# Fitting a nanobody to the helices of RidA

How does a binder grip a surface that mixes greasy side chains with acids and exposed backbone? That was the problem posed by this largely helical site on the enamine deaminase RidA from Streptomyces. Nothing was measured in a laboratory: every structure and every effect was a computed prediction.

Target: MERTAVNPVTWSVEMGFNQGEVVSGHTRTLYISGQTAMNADGKPQHDGDMPAQLALSVGNLEAVLGEAGMSLAHLVRLNVYTTDVDLVFQHYGVLAARLGAAGVAPTTTMLGVTRLAIPGQMVELEGTAVA

Starting nanobody: QVQLVESGGGVVQAGGSLRLSCAASGSIVMILEMAWYRQAPGNVRRLVAAISLTGNKINYEDSVRGRFTISRDNAENTVSLQMNSLKPEDTAIYYCNVEFFIPLSGEKGDSWGQGTQVTVSS

Folding the sequences together gives this model.
């Protein structure tokens, strides 16, 4: 499997994401449902605490990757949905540092939404991974 | 507008240690690179250490490499500088610098702390 970053402009790289990515010769694709700051019993955690919600959401994304025999290093696409884009920007380093530690800069979209499905959840991560 | 609060400066004997801390807060911005600079009397302000948003790029001035350690806490938007094996030539005013992205305008900016004095006596 080969992964080639596509960056006709480079401003996104210091923010931890590529403008595009070509993936060739992979044999498995994992589509990951939106991950929020839910515990193992399906109860929402960290109401009002964006950095803690980001951290747990990434942890839950990692858990799904791990069950599939993958890691954050296999992540090629990330969608970030939030009820407060500015607050996610303020704490974006929580997400960016975790992706950076995994050596990955997935193509990323962040969108503001009116609400998430679970009350009290302010951020939701949706990923696609390849191997 | 990013506001920076520095702490941890002081007077220490040669061979001693200090830990500087700088907390960034303010309006709607995305904090990018965080750094420490220093300015000794009669000299220009010089980079001491910098750490990228992802933590993957860390840069040190040659004279402090192996003695100083920069780190950041992204949950609290705080950057720290652990200074070990301090020498009299490390005496300077140390400044926190934070680069940021302003989502509303799409522009980048940076902000400086007020500075904290570090004095290393022989």

Numbering ran sequentially along each chain, with no antibody scheme. At the start, binder M30, L53, F101 and P103 shared a hydrophobic patch formed by target M15, F89, Y92 and A96. Binder N56, N74 and N77 hydrogen-bonded to the target's backbone, and binder K108 paired with target E14. Each mutant was built on the best design so far, the working design, and compared with it.

## F101W

F101W, in CDR3, was expected to give a stronger binder and became the working design. Phenylalanine had rested against target M15; tryptophan also reached target F89. The broader ring probably covered more of the hydrophobic patch, though binder T54 loosened from target A96.

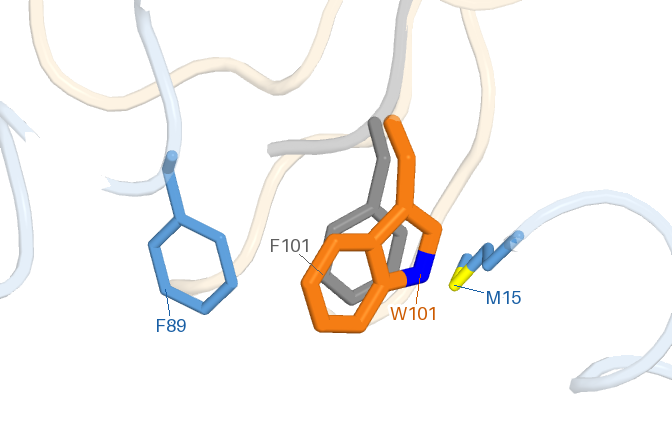
F101W beside target M15 and F89, with the old side chain gray, the new one orange and target residues blue. In every panel, a dashed line is a polar contact in that particular model; a bond that most other predictions lack is treated as absent in the text.

## M30L/T54N/N56Y

With M30L/T54N/N56Y, predicted affinity fell sharply. In CDR1, leucine kept methionine's partners, target M15, F89 and Y92. In CDR2, N54 settled against target A96 and G100, while Y56 reached target A101 but lost asparagine's hydrogen bond to the G100 backbone. That loss may have contributed, though no substitution was isolated.

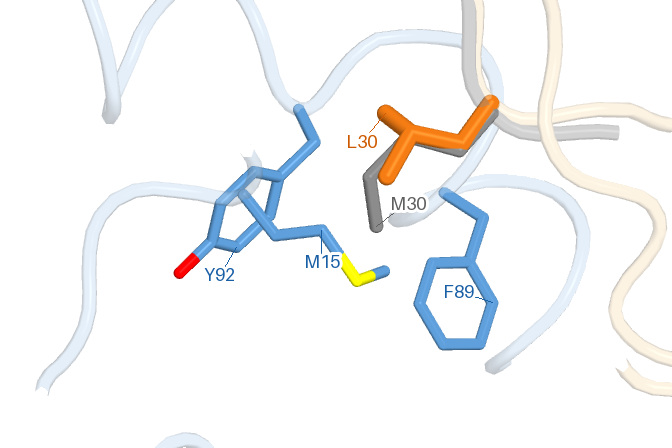
M30L beside target M15, F89 and Y92.

## V29A/M30W/E99D

V29A/M30W/E99D was expected to be a much weaker binder. The complex could not be modelled reliably, so its contacts were unknown. Tryptophan may have been too bulky for methionine's place among target M15, F89 and Y92, but the other substitutions could also have mattered.

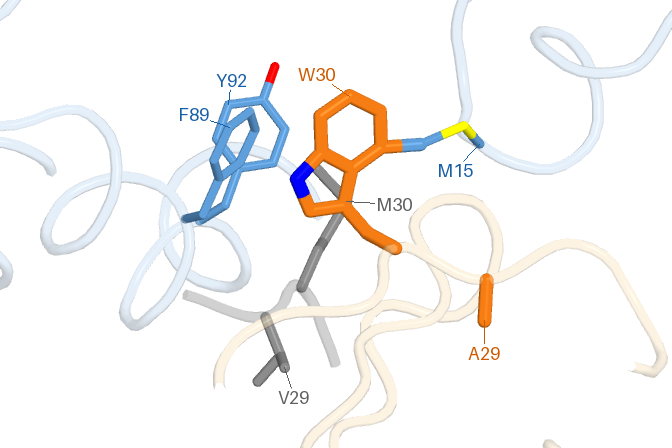
M30W and V29A, with target M15, F89 and Y92.

## L32T/N56W/E99Y

Predicted affinity dropped steeply for L32T/N56W/E99Y. Binder W56 kept a hydrogen bond to the backbone of target G100 and also touched target G103. Y99 removed an acid near target E14, and T32 gave up leucine's faint contacts with target E14 and M15. These contacts did not explain so large a fall.

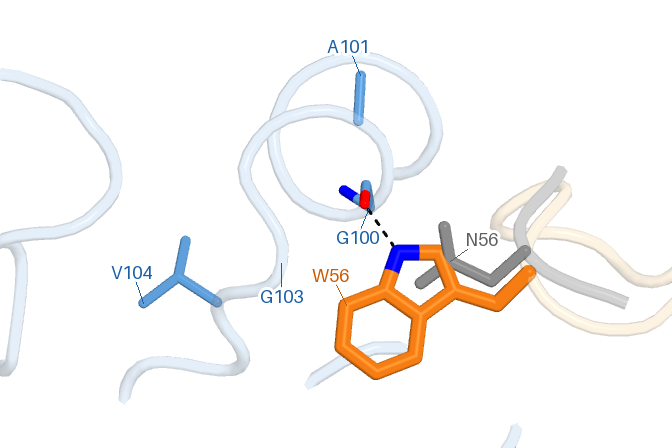
N56W beside target G100, A101, G103 and V104.

## L53M/T54I/N56L

The CDR2 mutant L53M/T54I/N56L was expected to bind far more weakly. Binder M53 added target Y92 and G93 to leucine's contacts, and I54 lay against target A96 and G100. L56, however, could not hydrogen-bond to G100. An oilier loop may have been a poor partner for exposed backbone.

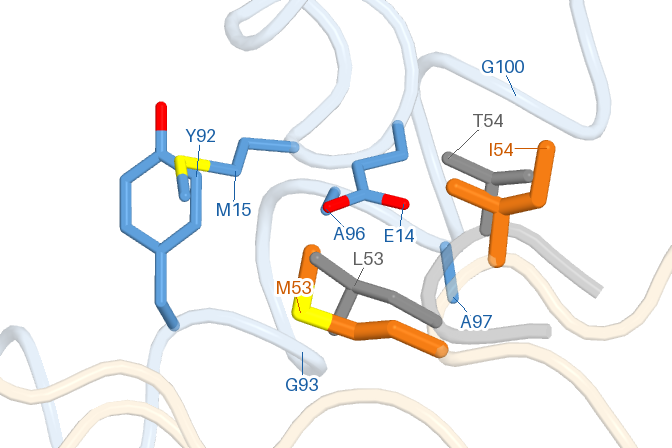
L53M and T54I near target M15, Y92, G93, A96 and G100.

## M30L/T54K/P103V

M30L/T54K/P103V brought a large fall in predicted affinity, with no trustworthy model of the complex. It replaced two binder residues that had touched target F89, including a proline that probably stiffened CDR3. Lysine's own effect could not be separated.

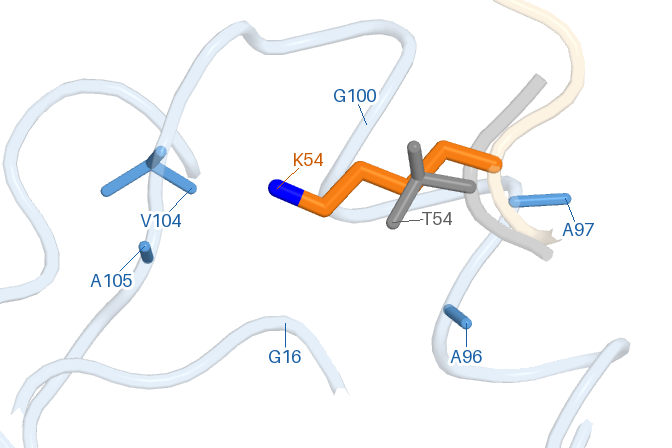
T54K, with target G16, A96, G100 and V104.

## I28N/T54R/N56Q

Predicted affinity rose with I28N/T54R/N56Q, which became the working design. Where threonine had only grazed the target, binder R54 lay along target G16, A96 and G100 and hydrogen-bonded to the backbones of G16 and V104. Arginine's long reach and multiple donors suit backbone carbonyls, so it plausibly drove the gain. Meanwhile, binder N28 drew back from target D86, and Q56 touched G100 without the former hydrogen bond.

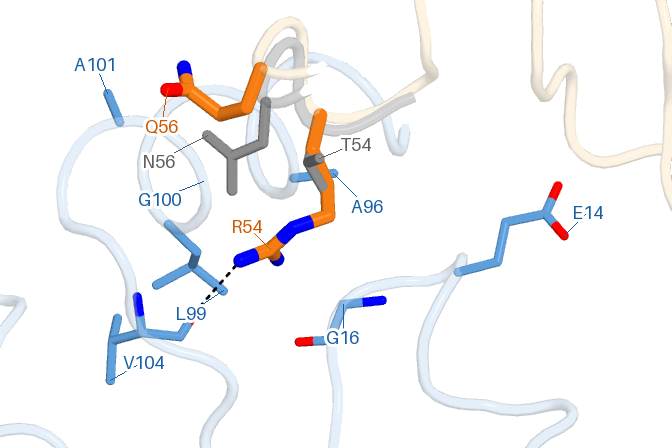
T54R and N56Q beside target G16, A96, G100 and V104.

## R54T/Q56N/P103I

R54T/Q56N/P103I was expected to be a far weaker binder. Binder N56 regained its bond to target G100, but T54 kept only target A96 and lost both of arginine's backbone bonds. I103 still touched target F89. The result fitted an important role for arginine, though losing proline may also have hurt.

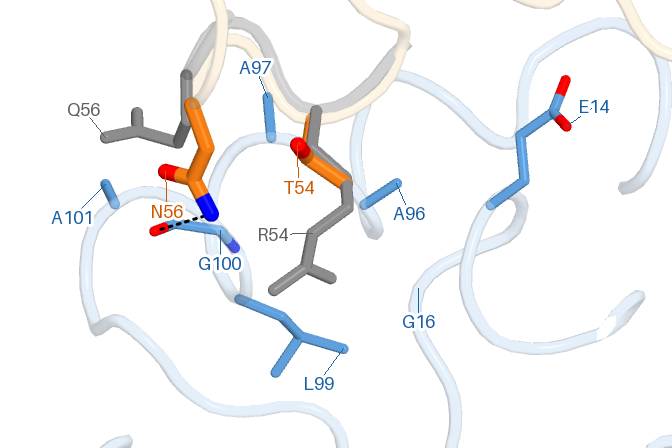
R54T and Q56N near target G16, A96 and G100.

## N28S/S52D/L104R

For N28S/S52D/L104R, predicted affinity rose, and the working design took on all three. Binder S28 hydrogen-bonded to target D86, which asparagine had only brushed; a small hydroxyl is a natural partner for a carboxylate. Binder positions 52 and 104 made no lasting target contact before or after, so serine was the visible explanation, although an unproven one.

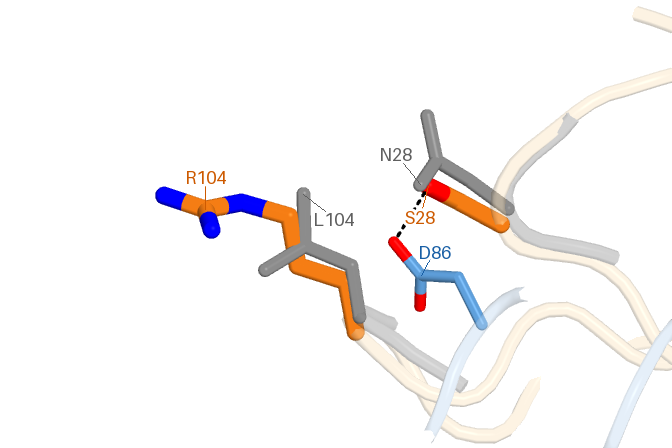
N28S and L104R, with target D86.

## L53W

L53W alone made predicted affinity fall sharply. Tryptophan kept leucine's contacts with target M15, Y92 and A96 and added a bond to the backbone of target E14. But despite gains by binder L32 and Q56, binder M30 lost target M15, and R54 lost its bond to target G16. The ring apparently crowded its neighbors out of better interactions.

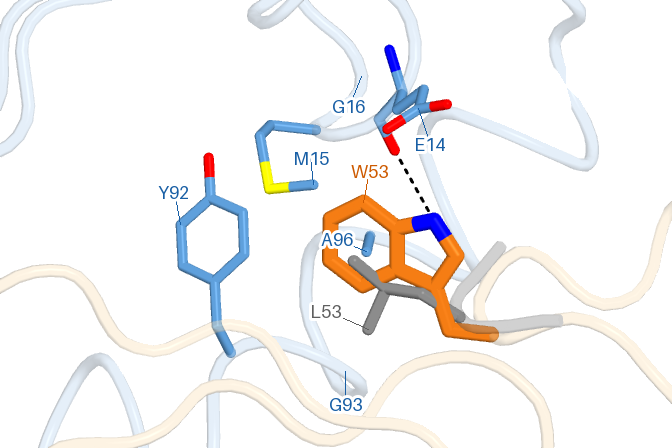
L53W beside target E14, M15, G16, Y92 and A96.

## S28D/L32Y/E99D

S28D/L32Y/E99D was expected to be a weaker binder. Binder D28 replaced the hydrogen bond to target D86 with a like charge, which probably hurt. Y32 only skimmed target E14, and D99 withdrew from it. A new salt bridge from binder R104 to D86 did not rescue the mutant.

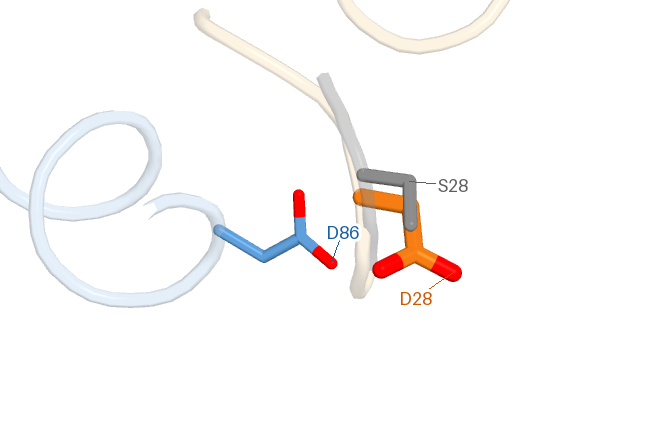
S28D beside target D86.

## R54Q/Q56E/K108N

A steep fall in predicted affinity followed R54Q/Q56E/K108N. Binder Q54 stayed against target A96 and G100 without arginine's backbone bonds, and E56 still touched G100. N108 reduced the salt bridge with target E14 to a hydrogen bond. Removing two positive charges and adding an acid probably suited this acid-bearing site poorly.

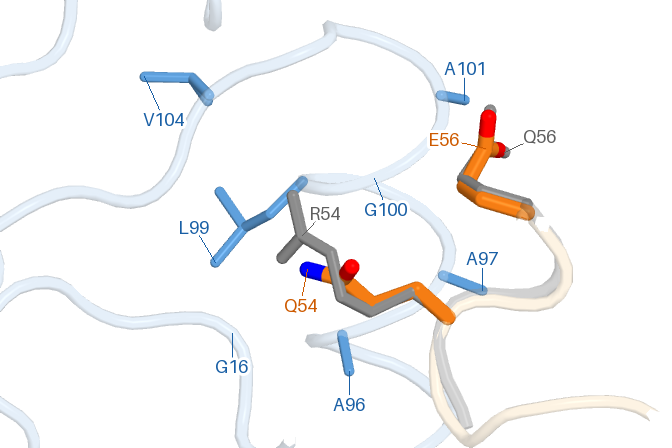
R54Q and Q56E near target G16, A96, G100 and V104.

## S28L/V29Y/L53G

S28L/V29Y/L53G was expected to bind much more weakly. Binder L28 could not hydrogen-bond to target D86, and Y29 remained peripheral. G53 gave up target M15 and Y92, probably leaving a gap. Binder R54 gained a backbone bond to target L99, but binder N74 lost its bond to target G93.

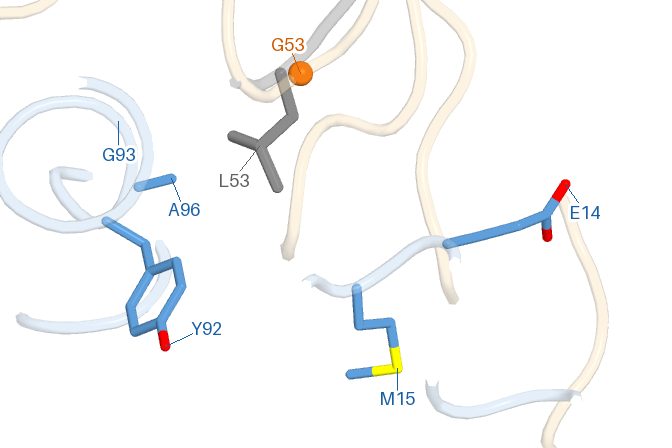
L53G beside target M15, Y92 and A96.

## S28T/L32Y/E99D

Predicted affinity fell with S28T/L32Y/E99D. Binder T28 touched target D86 without serine's hydrogen bond, Y32 and D99 made no lasting contact, and binder R104 again paired with D86. Threonine and aspartate had thus fared similarly at position 28, pointing to the missing bond or the shared L32Y/E99D more than to repulsion alone.

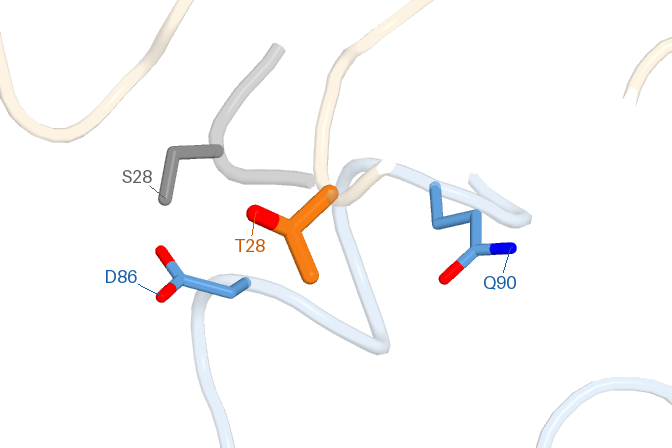
S28T beside target D86 and Q90.

## G26H/S27Q/R54N

G26H/S27Q/R54N was expected to be a much weaker binder. Binder H26 gained contact and a backbone hydrogen bond with target Q90, which Q27 also grazed. N54 kept target A96 and G100 but was apparently too short to bridge target G16 and V104.

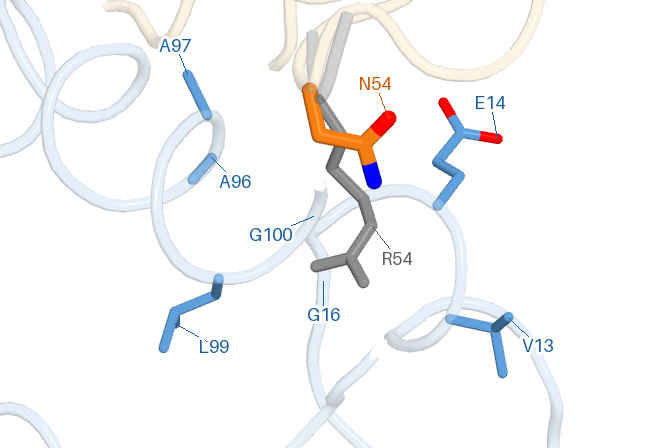
R54N near target G16, A96 and G100.

## V29Y/M30L/R54W

With V29Y/M30L/R54W, predicted affinity dropped heavily. Binder W54 covered target G16, A96, L99 and G100 but made neither backbone bond, suggesting that bulk could not replace arginine's donors. Y29 stayed marginal, binder L30 and L53 lost target M15, and binder S28 lost its bond to target D86.

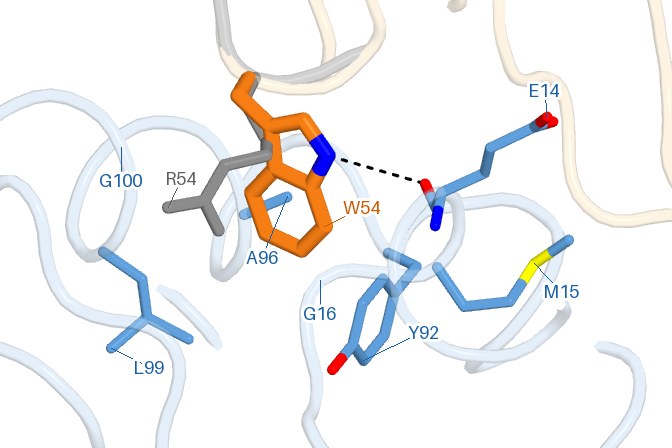
R54W beside target G16, A96, L99 and G100.

## The resulting design

The best design carried I28S/S52D/T54R/N56Q/F101W/L104R. It was expected to be a far stronger binder than the start, and its interface was modelled with confidence.

Final nanobody: QVQLVESGGGVVQAGGSLRLSCAASGSSVMILEMAWYRQAPGNVRRLVAAIDLRGQKINYEDSVRGRFTISRDNAENTVSLQMNSLKPEDTAIYYCNVEFWIPRSGEKGDSWGQGTQVTVSS

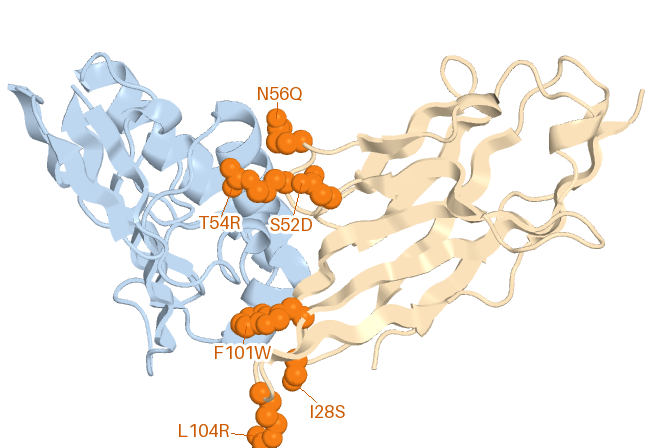
The final complex, with the target pale blue, the binder pale orange and side chains that differ from the start as orange spheres.

## What this target wanted

The predictions favored a fitted hydrophobic center ringed by hydrogen bonds. At the center, binder position 101 did better with a broad tryptophan, which finally touched target W11, M15 and F89. Position 53 suited a medium-sized leucine. These two positions had the cleanest evidence, from single substitutions. Binder M30 and P103 completed the patch, and every mutant replacing either fared badly, though always with other changes.

Around the rim, the predictions favored arginine at binder position 54 to bridge the backbones of target G16 and V104, serine at 28 for target D86, and lysine at 108 for target E14. Binder framework residues N74, A75 and N77 supplied hydrogen bonds along the target helix and were never varied.

The predictions argued against tryptophan at binder position 53 and, less directly, against glycine there, large hydrophobic residues at 56, an acid facing target D86, and giving up arginine's backbone bonds for extra surface contact.